Client: My target is the cupin fold metalloprotein WbuC: MTLIDQTLLDALSTEARQAPRGRKNRNFHPSDDFPAHRLLNAIEPGSYVMPHRHLDPAKGETIVVVRGAVGIVLFDDEGAVTATHRLVAGGEVVGIDLPAGTWHSVLGLQPGSVFFEAKAGPYVAMQAAERAPWAPAEGDAAATAYQTSLAQRFA

My starting antibody Fv, numbered sequentially along each chain (HC heavy, LC light), is: VH: EVQLLESGGGLVQPGGSLRLSCAVSGITFKYFEMNWVRQAPGKGLEWIGIIWPDGETNYATWAKGRFTISRDNSKNTVYLQMNSLRAEDTAVYYCARSRYDPFEPFYFDLWGQGTLVTVSS VL: DIQMTQSPSSVSASVGDRVTITCQSSPSIASFLVSWYQQKPGKAPKLLIYEDITLQSGVPSRFSGSGSGTDFTLTISSLQPEDFATYYCGGFNGVTFTATFGGGTKVEIK

In silico complex, binder last:
């Protein structure tokens, strides 16, 4: 049994700040093959999550912010932003349920932001059709400017 | 227990062809990308290519044209077809699982024990 | 394709020594696409470090990674008898979806 307390959340956010990508997950499922994936994600401002989608109809995902604030950006098939959603722990909107097939990216809007995520297992490697062809890859020279442009939509 | 087991290595003459297999158990094979990596005797690791769950492939520039990776998800097996073999292709050939997506950086977390291919007349 | 130039090609060291191994990429790559592997004679490689700094489960804390841009390092802070092996860096190009290994560094007893 593990309590999700401030000590756990602080440790995870410390790992996220140290990670090159500015984010870190904590899985509660015991293996990739487990049918119910439940995890925490700590995500710092400036972390770039490449726009992506999950094509398997079973891979809808629910996100609930447990600390801080998280931005969700939705896209059409050409990469135009169709919606943004600010999710805030303890606020009016605390989470989102994303259907399979939805192009999205996730942003940390405050230092120390953490969200809980639930989705069906098993883990499946991302396929080419699930990566956004109109967005820079993580680590590409263009990624920082692109991430900044998405973050400005929440300013 | 996860196992990656290469087979099909052996002696082959220059100019010949050989098909290697890697049988995968203990994980759900169809969900993962698979790689081939070789190591010539006394030399370093050399990445050959990757095959994704949907069957798309990417290769090292030197391997493109002579080596072809394929998979059969119904048999939990990845294959390496090697053509126009040369003496410098003599190596231990490993299959390896990699992981990559927005929440997993790229790395090779599972390796087979390898199968030896000797190209000699 | 990315080129990963690893140095030195070999190191003679004693138990307790600090050992540093470097990899230089051409072109630059994001540090989270760099990983490090240990290989003992007759065995398959074993993942030590991924995402530049993250230790794989079961890897002792004396191993650490660092670096950015073109320059990456693996450090063994206090060499142990079981650490005599060959070490490889690996890099991945997230645009072309191709991987590359460094040439390897053999760590051997002095």
């Amino acid at each position: 049994m593990t309590l999700i307390d401030q000590t756990l959340l602080d440790a995870l956010s410390t790992e996220a700040r140290q990670a090159p990508r500015g984010r870190k997950n904590r899985n509660f499922h015991p293996s990739d093959d487990f049918p119910a994936h439940r995890l925490l994600n700590a995500i710092e401002p400036g972390s770039y999550v490449m726009p992506h989608r999950h094509l398997d109809p079973a891979k809808g995902e629910t996100i609930v912010v447990v600390r801080g604030a998280v931005g969700i950006v939705l896209f059409d098939d050409e990469g135009a932003v169709t919606a943004t959603h600010r999710l805030v722990a303890g606020g009016e909107v605390v989470g989102i349920d994303l259907p399979a097939g939805t192009w999205h990216s996730v942003l940390g809007l405050q230092p120390g932001s953490v969200f809980f995520e639930a989705k069906a297992g098993p883990y499946v490697a991302m396929q080419a059709a699930e990566r956004a062809p109109w967005a820079p890859a993580e680590g590409d020279a263009a990624a920082t400017a692109y991430q900044t442009s998405l973050a400005q939509r929440f300013a | 227990e996860v196992q990656l087991l290469e087979s099909g290595g052996g002696l082959v003459q220059p100019g010949g062809s050989l098909r290697l297999s890697c049988a995968v158990s203990g994980i759900t094979f169809k969900y993962f990308e698979m790689n081939w990596v070789r190591q010539a005797p006394g030399k370093g690791l050399e990445w050959i290519g990757i095959i994704w769950p949907d069957g798309e492939t990417n290769y090292a520039t030197w391997a493109k044209g002579r080596f072809t990776i394929s998979r059969d998800n119904s048999k939990n097996t990845v294959y390496l077809q090697m053509n126009s073999l040369r003496a410098e292709d003599t190596a231990v050939y490993y299959c390896a699982r990699s992981r990559y997506d927005p929440f997993e950086p790229f790395y090779f977390d599972l390796w087979g024990q390898g199968t030896l291919v000797t190209v000699s007349s | 394709d990315i080129q990963m130039t690893q140095s030195p090609s070999s190191v003679s060291a004693s138990v307790g020594d600090r050992v540093t191994i470097t990899c230089q990429s051409s072109p630059s790559i994001a540090s989270f696409l760099v990983s490090w592997y240990q290989q003992k004679p007759g065995k398959a490689p074993k993942l030590l470090i991924y995402e530049d700094i993250t230790l794989q489960s079961g890897v002792p804390s004396r191993f650490s990674g660092s670096g950015s841009g073109t320059d990456f390092t693996l450090t063994i802070s206090s060499l142990q008898p079981e650490d005599f092996a060959t070490y490889y860096c690996g890099g991945f190009n997230g645009v072309t979806f191709t991987a590359t290994f460094g040439g390897g560094t053999k760590v051997e007893i002095k």

Consultant: All structures and changes in binding here are predictions, not measurements.

Client: Would ordering HC E104G with HC P105G give me a better predicted binder?

Consultant: No, a worse one. In CDR-H3, HC P105 rests against target R21, which glycine only grazes, and HC P102 loses its backbone hydrogen bond to that arginine. LC D52 gains a salt bridge to it, but adjacent glycines may leave the loop too flexible.

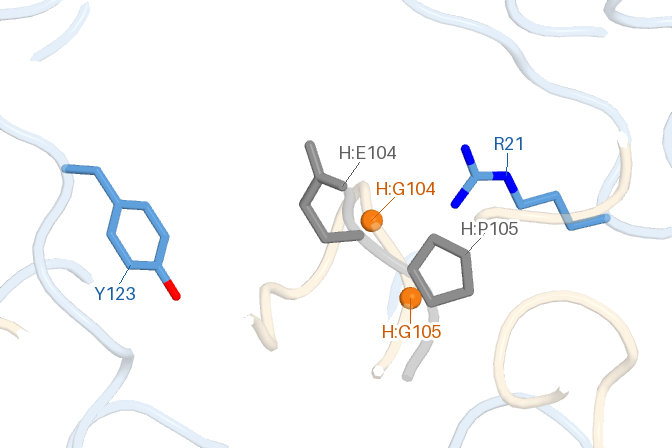
HC E104G and HC P105G near target R21 and Y123, with old side chains gray, new ones orange and target residues blue. Each close-up shows one of several predicted models, with close polar atoms joined by dashes; some don't hold up in repeat predictions, and the text doesn't count them.

Client: Does LC F32R reduce the modelled hold on the target?

Consultant: Yes, it does. The CDR-L1 phenylalanine lies against target R21, E138 and G139, whereas arginine only brushes P20. LC E51 also loses its salt bridge to target R21. Extra positive charge may be unwelcome near that arginine.

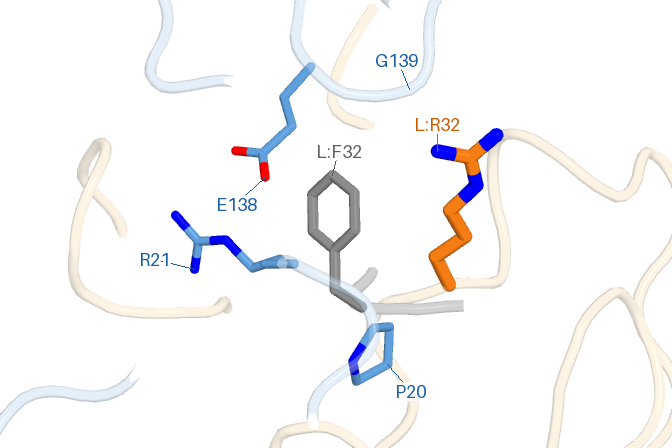
LC F32R with target P20, R21, E138 and G139.

Client: If the parent acquires HC P105G and LC F32I, which way does binding move?

Consultant: Probably nowhere; the prediction stays flat. Both positions give up their packing on target R21, but HC F103 and HC E104 pick up target N25, perhaps compensating. Neither original ring appears indispensable.

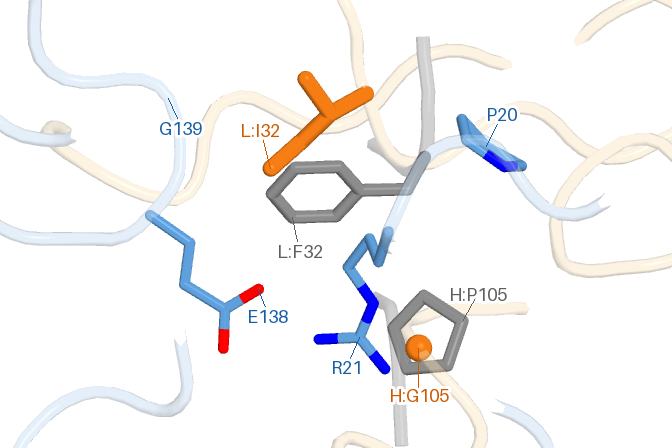
LC F32I and HC P105G with target P20, R21, E138 and G139.

Client: Does the variant with LC L33P and LC D52N show enhanced predicted affinity?

Consultant: Yes, enhanced, so it becomes the parent. LC position 33 trades a faint touch on target E138 for one on P20, while the neutral asparagine in CDR-L2 settles against P20. CDR-H3 gains backbone hydrogen bonds to target R21, and HC F103 reaches target F115, although the LC E51 salt bridge to R21 goes. Proline may stiffen CDR-L1 helpfully, but either replacement could be responsible.

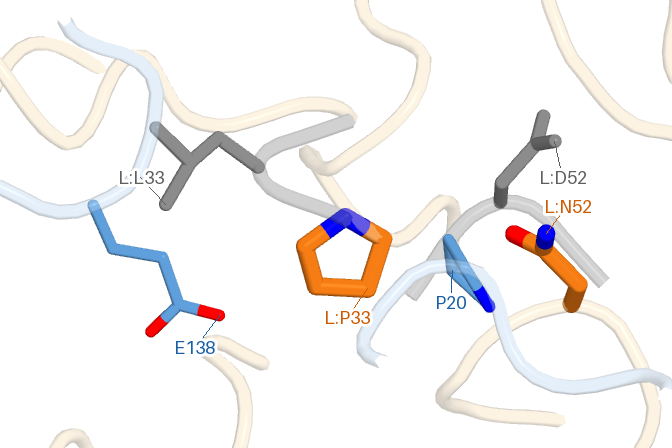
LC D52N and LC L33P with target P20 and E138.

Client: Is HC Y100G with LC S31A expected to bind more strongly or more weakly than the parent?

Consultant: More weakly. The backbone hydrogen bond from HC Y100 to target Y123 disappears, as does the packing of HC D101 on target M126. LC S31 has only light contacts to lose. I suspect glycine loosens CDR-H3, though the serine's hydroxyl may matter too.

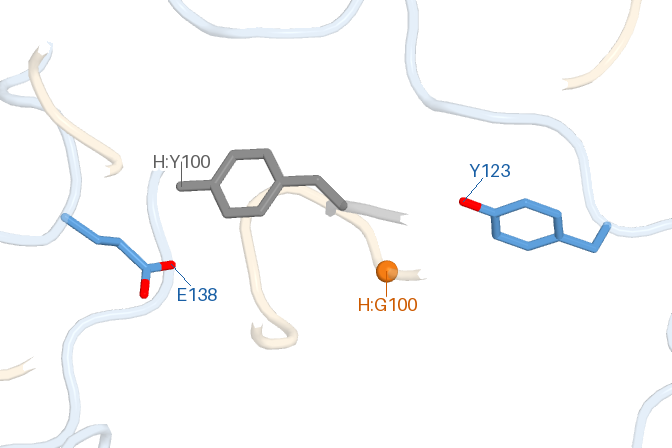
HC Y100G with target Y123 and E138.

Client: With HC P53V, would the binder be predicted to hold on more firmly?

Consultant: No, about as firmly as before. Valine keeps this CDR-H2 proline's contact with target A125 and adds Q127. Either small nonpolar residue seems to fit, and the parent stays.

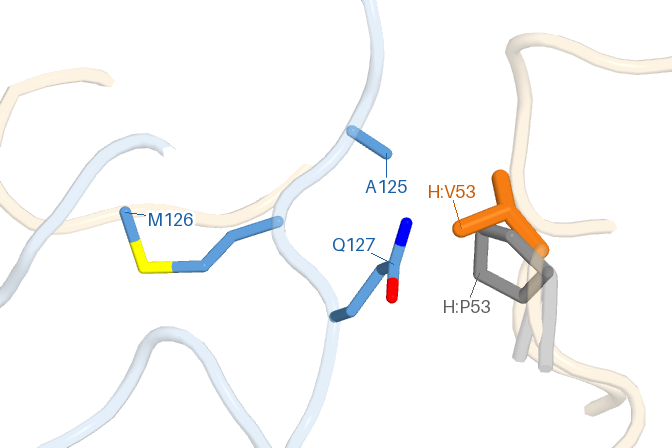
HC P53V with target A125, M126 and Q127.

Client: Would HC T28L with LC F97D give me a better binder?

Consultant: Yes, a better one by prediction, and both replacements carry forward. In CDR-H1, threonine hardly reaches target D33, while the longer leucine packs against D32, D33 and P122. In CDR-L3, aspartate turns plain packing on target R131 into a salt bridge. Added surface and matched charge are both plausible contributors.

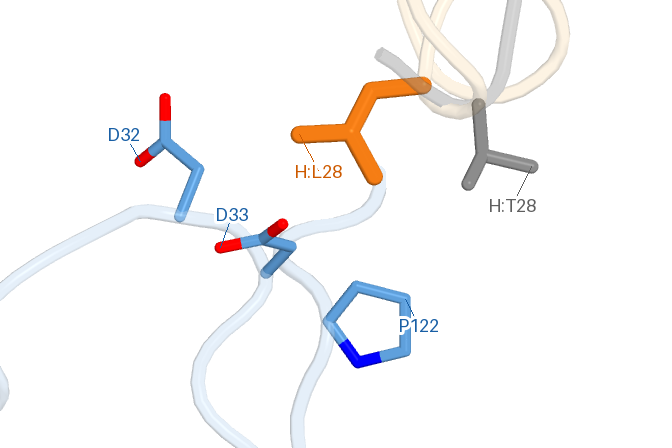
HC T28L with target D32, D33 and P122.

Client: Does HC P53D with LC V95T weaken the computed hold?

Consultant: Yes, greatly. Aspartate leaves target A125 for Q127 and a hydrogen bond to the A128 backbone, while HC L28 and HC Y31 lose packing. In CDR-L3, threonine only skims target G139 and D140, where valine sits snugly. Both sites become more polar, which may be the problem, but their shares cannot be separated.

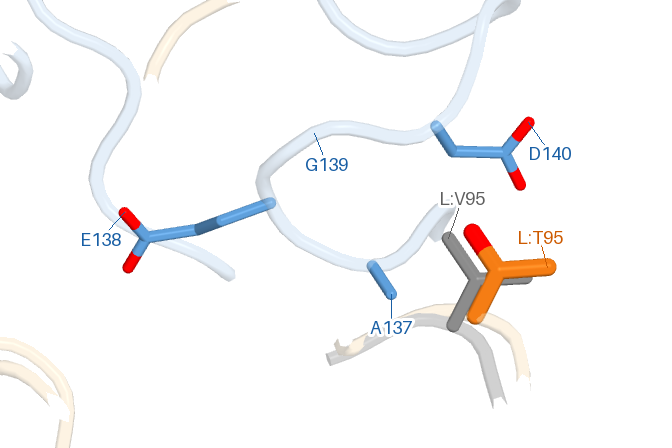
LC V95T with target A137, E138, G139 and D140.

Client: Suppose the parent gains LC A30I. Where does binding go?

Consultant: Most likely it stays level in the model. Isoleucine in CDR-L1 makes a proper contact with target G139, which alanine scarcely reaches, but that small addition apparently buys nothing. Alanine stays.

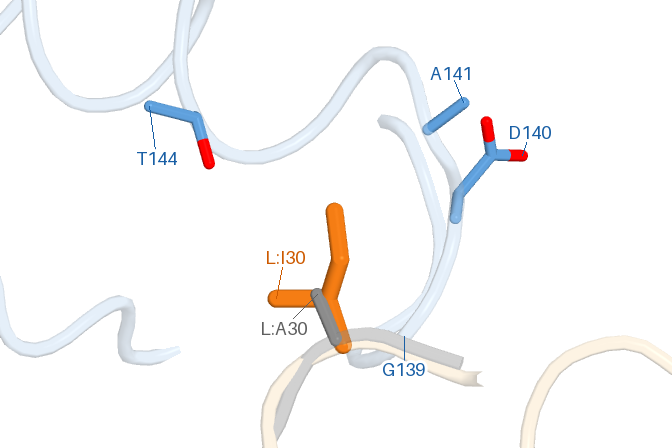
LC A30I with target G139, D140, A141 and T144.

Client: Do HC P105Q and LC S31V together enhance predicted affinity?

Consultant: No, they diminish it. Glutamine gains packing on target R21, but LC S31 by now hydrogen-bonds to the target P20 backbone, which valine's side chain cannot do. Valine lies against target E138 and G139 instead, and LC P33 and LC E51 lose contacts along target A19 to R21. That retreat may explain the result.

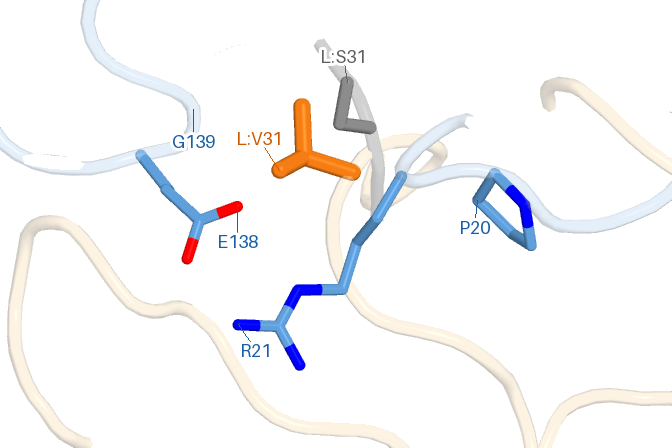
LC S31V with target P20, R21, E138 and G139.

Client: Is the variant with HC D54T and LC E51K a stronger or weaker binder?

Consultant: Far weaker, the prediction says. Threonine keeps the aspartate's contact with target Q127. However, LC E51 forms a salt bridge with target K24 in this parent, and lysine puts like charges together there. Despite a new hydrogen bond to target N25, CDR-L1 loses contacts with P20 and R21. Charge reversal is the likelier cause, though it is not tested alone.

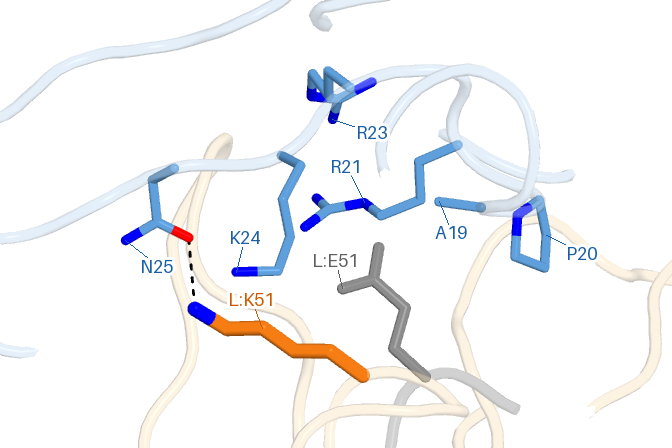
LC E51K with target A19, P20, R21, R23, K24 and N25.

Client: Given HC R99I and LC F32L, would the modelled grip be firmer?

Consultant: No, less firm. Isoleucine in CDR-H3 still lies against target Y123 but cannot reproduce the arginine's salt bridge to D32. LC position 32 is marginal with either side chain, though neighboring LC P33 slips off target P20 and R21. Either loss could contribute.

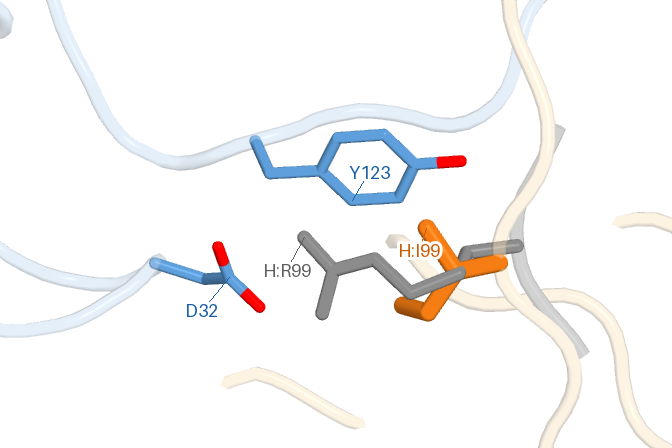
HC R99I with target D32 and Y123.

Client: Would ordering HC E33Y get me a better predicted binder?

Consultant: Yes, a better one, and it becomes the parent. The CDR-H1 glutamate packs only on target A125; tyrosine also covers M126 and hydrogen-bonds to its backbone. HC Y100 and HC D101 gain contacts with target M126 and Y123, respectively. This lone replacement earns the credit, probably because a ring with a hydroxyl suits nonpolar side chains beside available backbone.

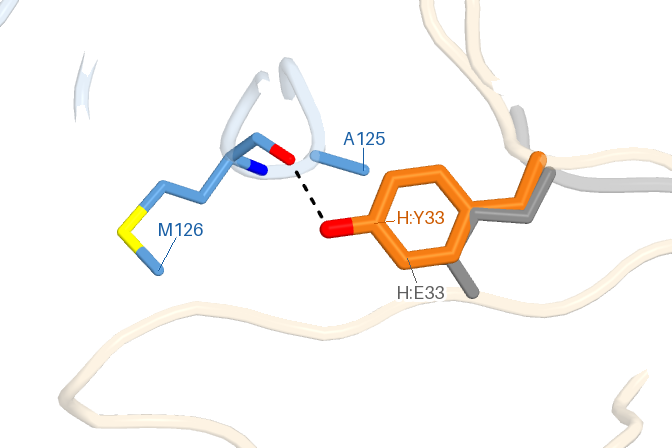
HC E33Y with target A125 and M126.

Client: Does HC Y33M with LC P33L reduce the expected hold?

Consultant: Yes, it is reduced, so the parent stays. Methionine keeps target M126 but loses A125 and the hydrogen bond. Leucine, the starting residue, gives up the proline's packing on target P20 and R21. HC Y100 also loses hydrogen bonds, and new HC W52 contacts apparently cannot compensate.

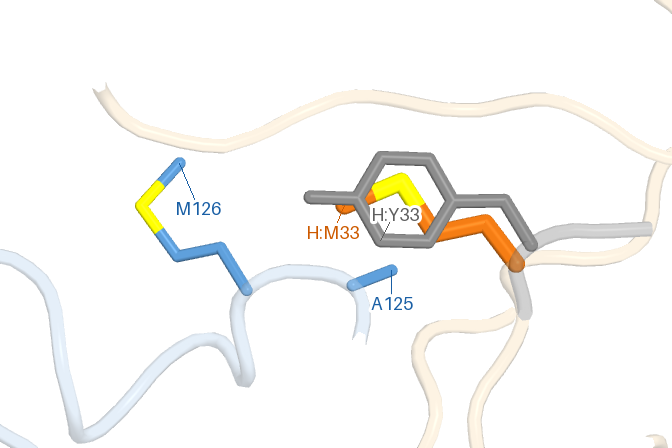
HC Y33M with target A125 and M126.

Client: Which design is best overall?

Consultant: The one carrying HC T28L, HC E33Y, LC L33P, LC D52N and LC F97D, predicted to bind far better than the start: VH: EVQLLESGGGLVQPGGSLRLSCAVSGILFKYFYMNWVRQAPGKGLEWIGIIWPDGETNYATWAKGRFTISRDNSKNTVYLQMNSLRAEDTAVYYCARSRYDPFEPFYFDLWGQGTLVTVSS VL: DIQMTQSPSSVSASVGDRVTITCQSSPSIASFPVSWYQQKPGKAPKLLIYENITLQSGVPSRFSGSGSGTDFTLTISSLQPEDFATYYCGGFNGVTDTATFGGGTKVEIK

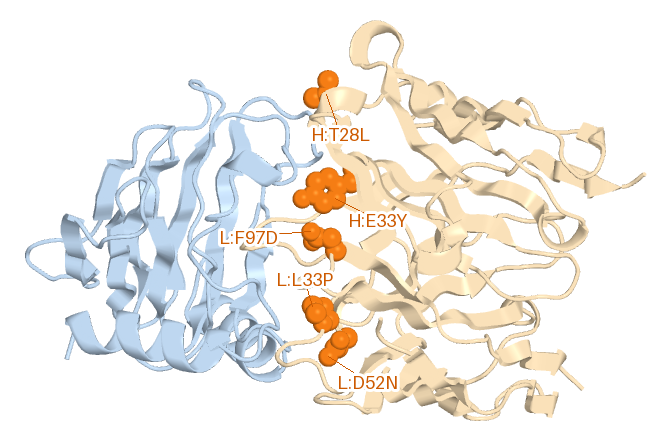
The final complex, with the target pale blue, the binder pale orange and side chains differing from the start as orange spheres.

Client: What does this target want from a binder?

Consultant: The predictions favor aromatics at HC positions 31 to 33 and 100 along target P122 to M126, with leucine at HC 28 beside them. HC Y33 has the clearest support. At the CDR-H3 tip, HC D101 and HC P102 offer backbone hydrogen bonds to target R21, while HC F103 sits against target V49, V106 and F115.

Around target P20, they favor serine, proline and asparagine at LC 31, 33 and 52. Charges should complement: HC R99 against target D32, and LC D97 against target R131. LC E51 is worth keeping, although its salt bridge is absent from the final model.

They discourage positive charge at LC 32 or 51 and, from paired replacements only, glycine at HC 100 or at both HC 104 and 105, and polar residues at HC 53 and LC 95. Extra contact alone, as at LC 30, need not improve predicted binding.